# Fitting a helical minibinder to the sheet of bS6

How do you cover a greasy patch of β-sheet that has charges scattered around it? That is the problem posed by our target, the small ribosomal subunit protein bS6. Its strands display aliphatic and aromatic side chains among acids and bases, with a loop running alongside. A binder has to shield the nonpolar surface from water without stranding the polar groups.

Here is the target: MPLYEHVMIARQDLSNSQAEGLIEHFGAVLSDNGGKLVDQEYWGVKTMAYKINKNRKGHYAFLRSDAPSSAVQEMERLMRLHDDVMRVLTIKVEEHAEGPSVQMQKRDERDNRRERR

And here is our starting binder, 65 residues long: SNESERIRQIKLLIRLLRLLVKKIREAEENGGSDEEEEDVKFLMDVFIAAIREFEKRNGVRLLPQ

Every structure and every effect on binding here is a computational judgment of a predicted interface, not a measurement.

The binder meets the target with two helices. At each step, a script makes one or more substitutions in the best design so far, which we'll call the incumbent, and we ask how the variant compares.

## The sheet face and its rim

We begin with E5K and V46Q. Binder E5, on helix 1, has no steady partner, while V46, on helix 2, rests against target V7, Y60 and F62. For this variant, we'd expect binding to be weaker than the incumbent's. K5 finds no partner either. Q46 hydrogen-bonds to target Y60 and the backbone of target A49, the binder shifts, and helix 1 loses its original salt bridges. A polar amide probably suits this nonpolar patch poorly, though the pairing prevents firm blame.

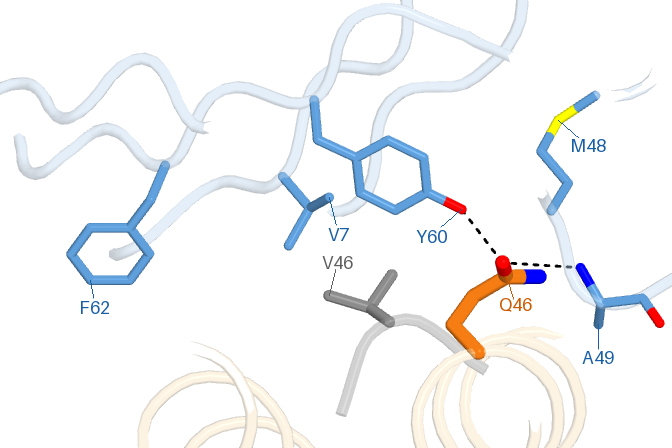
Binder V46Q, with the old side chain in gray, the new one in orange, and target V7, A49, Y60 and F62 in blue. In every panel, a dashed line is a polar contact in that particular model; the text follows the consensus of the predictions, so the two can differ.

Next come K11L and L12V, on helix 1. K11 lies against target E98, and L12 against target W43 and F62. Under this variant, interaction with the target is predicted to be essentially unaffected. L11 only grazes target E98, and V12 leaves the aromatic rings for target E41. The contacts don't explain why that costs so little. A tie leaves the incumbent in place.

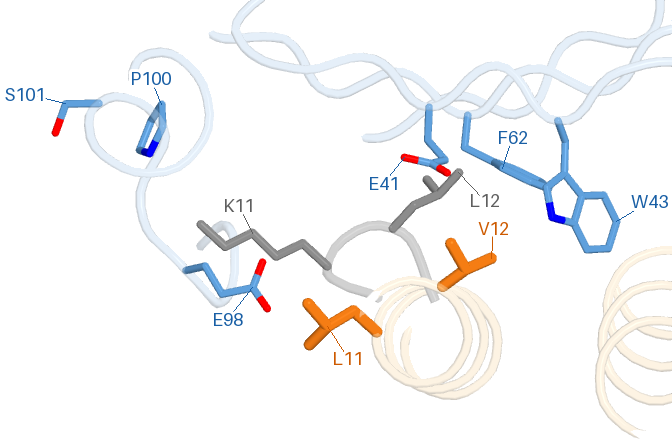
Binder L12V and K11L, with target E41, W43, F62 and E98.

Now take R8I and L43M. R8, on helix 1, forms a salt bridge with target E41, and L43, on helix 2, touches target L89. This pair versus the incumbent: equivalent, by prediction. I8 has no lasting contact, M43 reaches target I91 as well as L89, and binder R15 loses its bridge to target D39. Either those bridges matter little, or the longer methionine compensates.

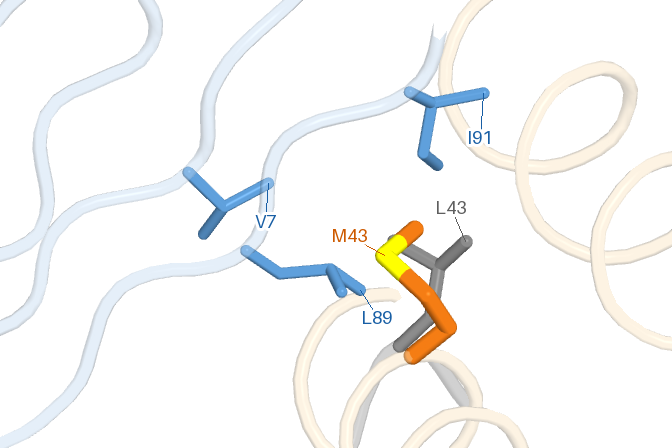
Binder L43M, with target V7, L89 and I91.

R18K changes a helix 1 residue that only brushes target A97, E98 and G99. We'd expect binding on par with the incumbent's. The lysine keeps the positive charge and makes no steady contact, so there seems to be little at stake here.

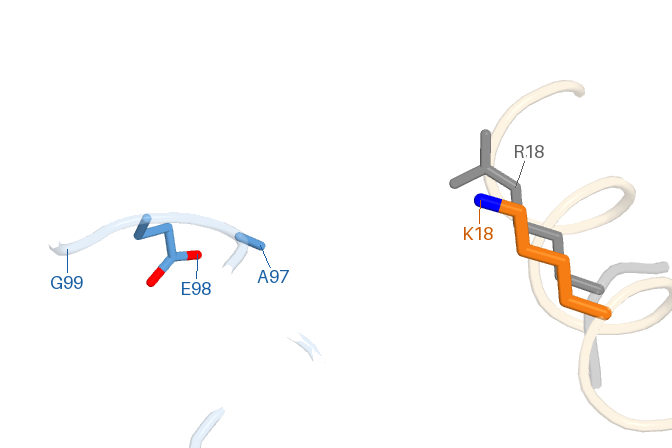
Binder R18K, with target A97, E98 and G99.

What about E38Y? This helix 2 glutamate is just within reach of target R87. With tyrosine there, the modelled interaction is about the same. Y38 lies against target R87 and hydrogen-bonds to it. Perhaps a contact at the rim, competing with water, only repays the loss of a nearby negative charge.

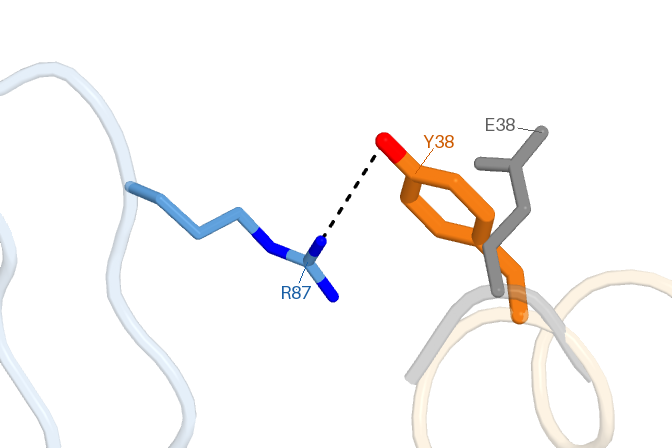
Binder E38Y, beside target R87.

## The aromatic contacts and the neighbouring loop

The next step combines R15K and F42W. R15, on helix 1, forms salt bridges with target E5 and D39 and lies against the like-charged target R64. F42, on helix 2, nestles among target V7, I9, R87 and L89. This variant versus the incumbent: predicted to be far weaker. The binder can no longer be placed reliably, so we have no new contacts to read. The indole may be too bulky, lysine may fail to reproduce arginine's hydrogen bonding, or both.

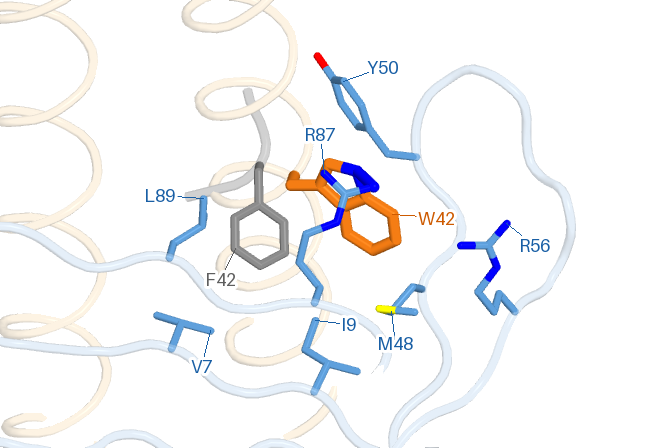
Binder F42W, with target V7, I9, Y50, R87 and L89.

L12Y takes us back to the leucine that sits on target W43 and F62. For this variant, we'd expect weaker binding than the incumbent's. Y12 touches target E41 and W43 but gives up F62, and binder R15 parts from target D39. Both losses were tolerated in earlier steps, so the likelier trouble is accommodating tyrosine's larger ring and its hydroxyl.

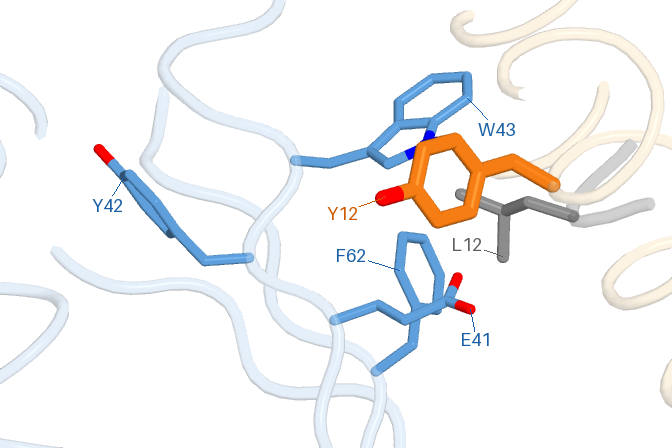
Binder L12Y, with target E41, Y42, W43 and F62.

D34E and D45N are both on helix 2. D34 has no regular partner, and D45 touches A49 in the target's loop. Under this variant, the interaction is predicted to be much the same. E34 stays uninvolved, while N45 touches target Y50 as well as A49. That wider contact apparently isn't enough in this combination.

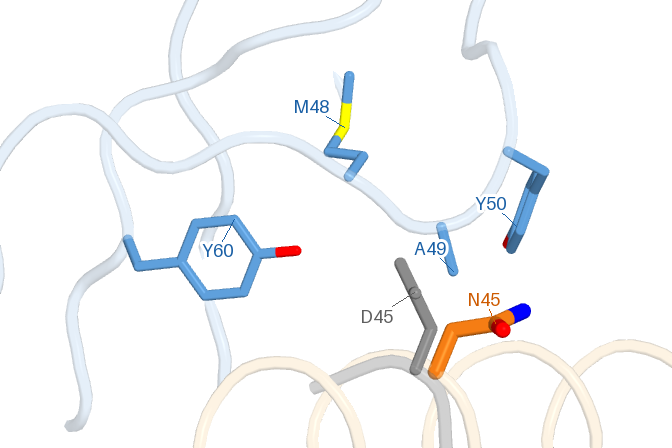
Binder D45N, with target M48, A49, Y50 and Y60.

D45W puts a large aromatic in place of that same aspartate beside target A49. Tryptophan versus the incumbent: computed to be equivalent. W45 rests on target A49 and Y50, and binder F42 now reaches that tyrosine too. The position seems to have room for bulk without rewarding it.

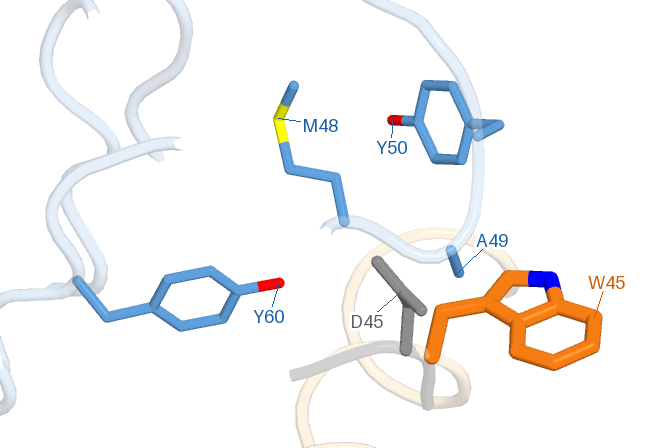
Binder D45W, with target M48, A49, Y50 and Y60.

Now we pair L19P with D45Q. L19, on helix 1, contacts target E5 and I91, and D45 again starts against target A49. We'd expect this variant to bind about as well as the incumbent. P19 makes no steady contact, while Q45 touches target M48 and hydrogen-bonds to the backbone of target A49. The binder shifts, bringing its R15 onto target I91 and V93. Proline usually strains a helix, so these new contacts may be offsetting a cost.

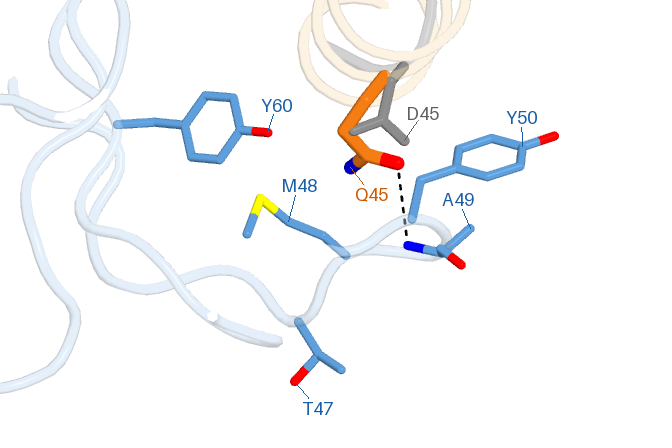
Binder D45Q, with target T47, M48, A49 and Y50.

## Helix 1 along the strands

Consider R15N with A49F. R15 is the arginine bridging to target E5 and D39, and binder A49, on helix 2, sits against target Y60. Under this variant, interaction with the target is predicted to be disfavoured. N15 hydrogen-bonds to target E5 and touches target F62 and A97, while F49 meets target K46 and M48. The binder moves, and its V46 and E53 lose target F62 and W43, respectively. The missing charge or the added bulk could be responsible.

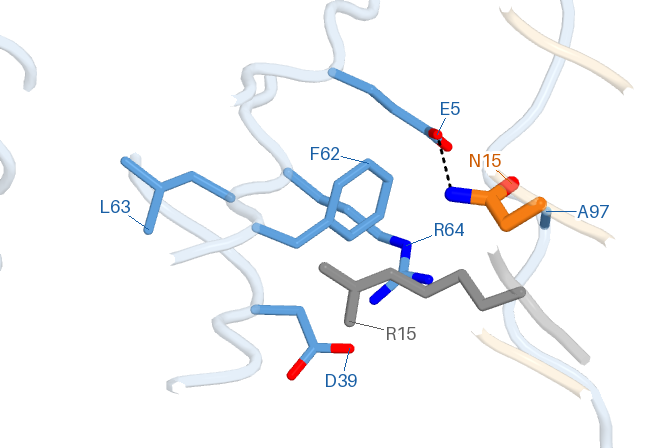
Binder R15N, with target E5, D39, F62, R64 and A97.

L19F and A50V both enlarge a side chain. L19 lies on target E5 and I91, and A50, on helix 2, lies on target W43. This pair versus the incumbent: weaker, by prediction. V50 keeps its partner, and F19 spreads across target E5, H6, V7, F62, L89, T90 and I91. But the binder shifts, separating its D45 from target A49 and its V46 from target F62. Extra bulk at either position may lever helix 2 out of place.

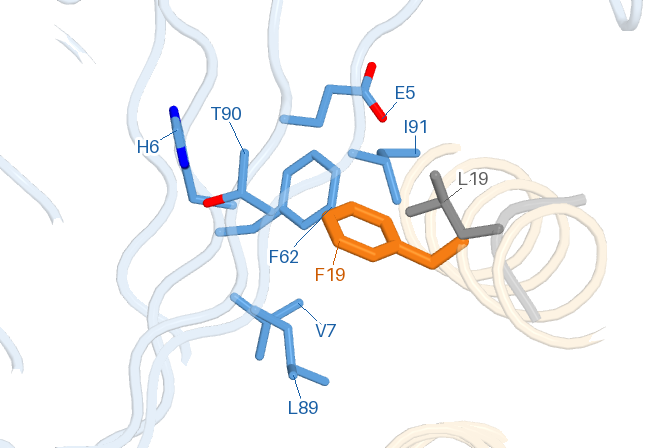
Binder L19F, with target E5, V7, F62, L89 and I91.

R18M removes the charge from the arginine that skims target A97, E98 and G99. For this variant, we'd expect binding to match the incumbent's. Methionine, like lysine before it, finds no lasting partner, which suggests that position 18 is peripheral.

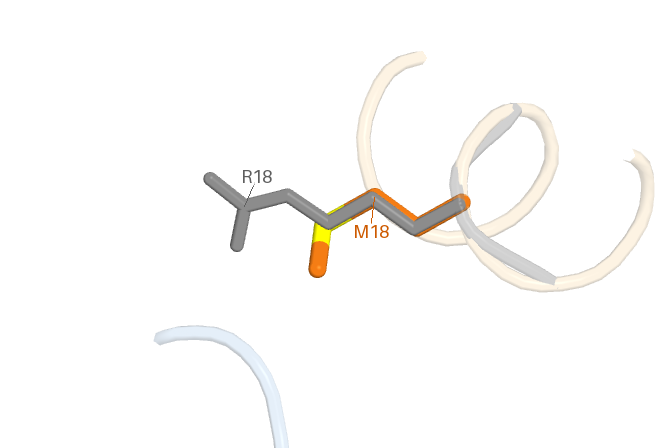
Binder R18M, with the old binder overlaid on the new pose and no target residue near enough to draw.

L19A trims the leucine that touches target E5 and I91. With alanine there, the computed interaction is essentially unaffected. A19 still reaches target I91. Taken with the proline variant, this suggests that position 19 doesn't need a large side chain.

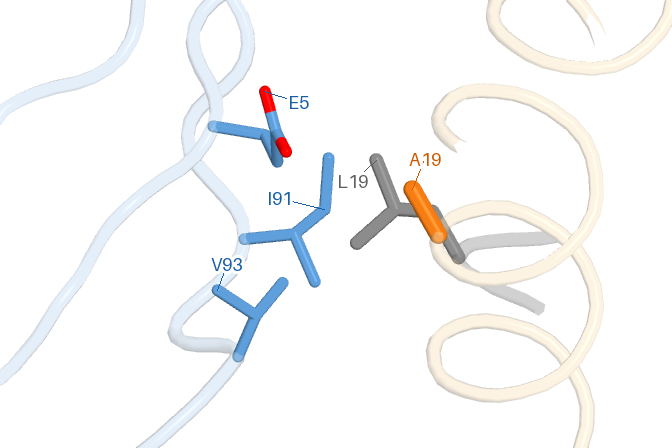
Binder L19A, with target E5, I91 and V93.

Next are R15V and R57L. R15 pairs with target E5 and D39, while R57, on helix 2, only grazes target W43. This variant versus the incumbent: predicted to be weaker. V15 touches target F62 and E98, and L57 has no steady contact. The binder shifts, and its L12 and L16 both leave target F62. Every variant replacing R15 has now fared worse, which points to the arginine, although it is never changed alone.

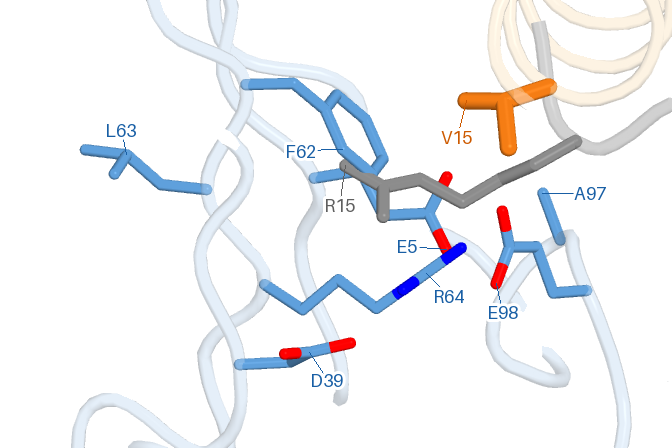
Binder R15V, with target E5, D39, F62, R64 and E98.

## The edges of the site, around target Y50

D45N returns, this time with E53V. D45 touches target A49, and E53, farther along helix 2, lies on target W43 and forms a salt bridge with target K46. We'd expect binding on par with the incumbent's. N45 meets target Y50, V53 stays against target W43 and K46 without the bridge, and binder R15 loses its bridge to target D39. The charge at position 53 looks dispensable, unless N45 is masking its loss.

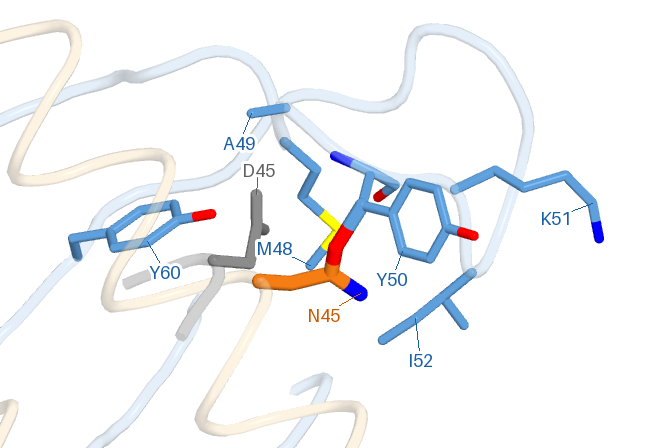
Binder D45N, with target M48, A49, Y50, K51 and I52.

Now combine I14N with D45N. I14, on helix 1, has no steady target contact, and D45 has its usual neighbour, target A49. Under this variant, interaction with the target is predicted to be favoured, and it becomes the new incumbent. N14 reaches target E98 and N45 touches target A49 and Y50, although binder R15 again loses its bridge to target D39. Since the earlier D45N pairs only tied, N14 may make the difference, offering a polar group beside a glutamate. We can't tell whether it needs N45, and both are carried forward.

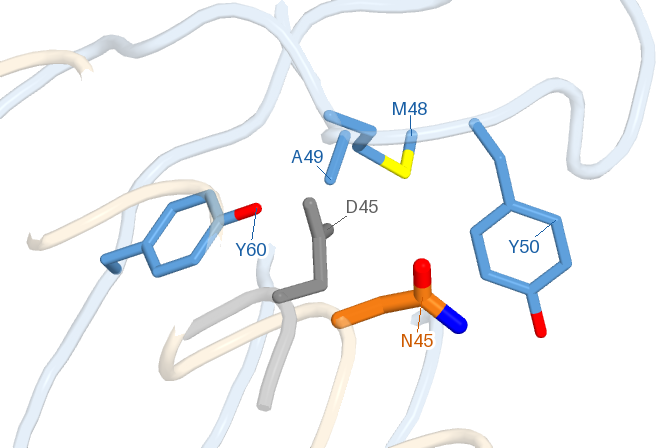
Binder D45N, with target M48, A49, Y50 and Y60.

On that background, E26K reverses the charge of a helix 1 residue with no regular partner. E26K versus the new incumbent: equivalent, as modelled. K26 makes no steady contact either, and is presumably too distant to matter. We keep the glutamate.

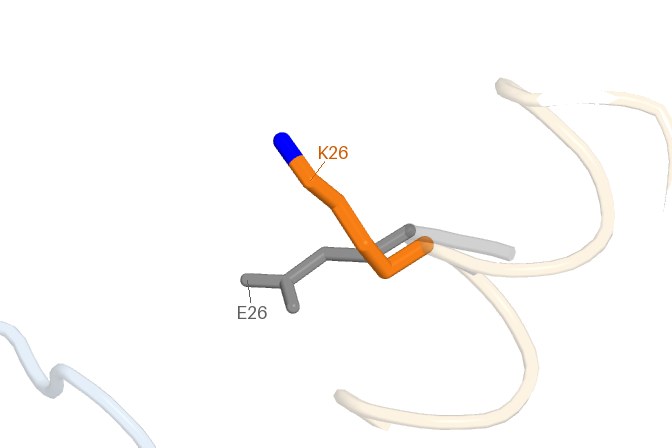
Binder E26K, with no target residue near enough to draw.

K41G removes a helix 2 side chain that rests on target Y50. For this variant, we'd expect binding to be stronger than the incumbent's, so the substitution stays. G41 hardly meets the tyrosine, but the binder resettles, with its M44 on target Y50 and its F42 reaching target V88. Binder R8 leaves target E41 and V102 and approaches the like-charged target R64. Glycine generally destabilizes helices, so the benefit plausibly comes from clearing away the lysine and letting helix 2 sit differently against the loop.

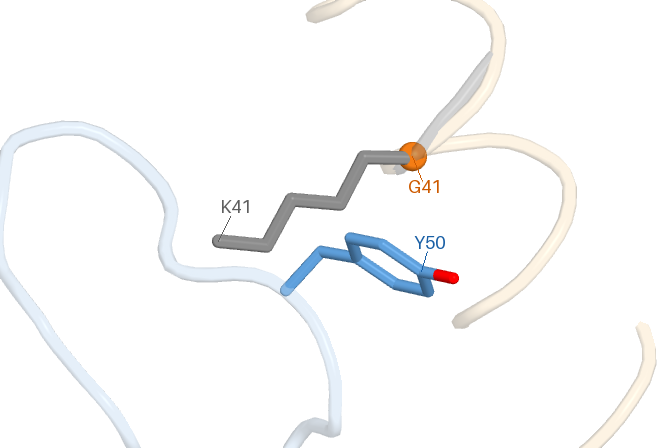
Binder K41G beside target Y50, with the old binder overlaid on the new pose.

## The interface as a whole

The best design carries I14N, K41G and D45N: SNESERIRQIKLLNRLLRLLVKKIREAEENGGSDEEEEDVGFLMNVFIAAIREFEKRNGVRLLPQ

Its interface is modelled with confidence, and its predicted binding is far stronger than the starting design's. Binder N45 now lies against target M48 and Y50 and hydrogen-bonds to the backbone of target A49 and Y50, while N14 no longer shows a steady contact with target E98. Some like charges remain close: binder E5 to target D39 and E41, binder R8 to target R64, and binder K56 to target K46.

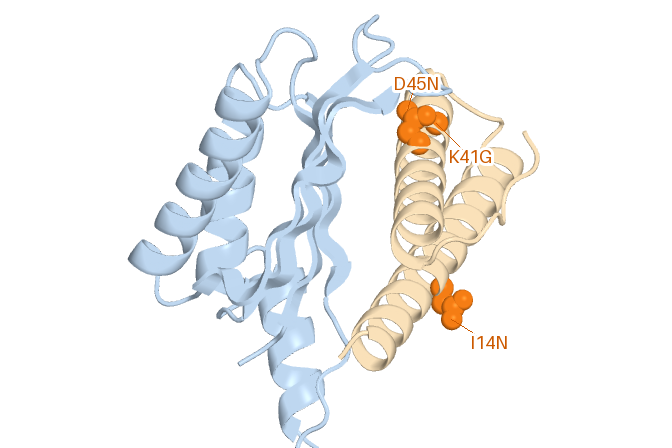
The whole final complex, with the target in pale blue, the binder in pale orange, and the side chains that differ from the start as orange spheres.

So what does this target want? The predictions favour a closely fitted nonpolar face across the sheet: binder F42 and L43 around target L89, V46 on target V7, L12 on target W43 and F62, and alanines at binder positions 49 and 50 against target W43. They favour keeping arginine at binder position 15, paired with target E5, though its bridge to target D39 is expendable. Around the edge, binder D39, E53 and R57 pair with target R87, K46 and E41, respectively, but none is shown to be essential.

At the target's loop, the favoured binder combination is glycine at 41, methionine at 44 and an asparagine at 45 that can bond to backbone, accompanied by asparagine at 14 on the other helix.

The predictions argue against tyrosine at binder position 12. Less certainly, because those substitutions came in pairs, they argue against replacing R15, making position 46 polar, or adding bulk at 19, 42, 49 or 50. On this sheet, they favour side chains that let both helices sit well over side chains that merely touch more of the target.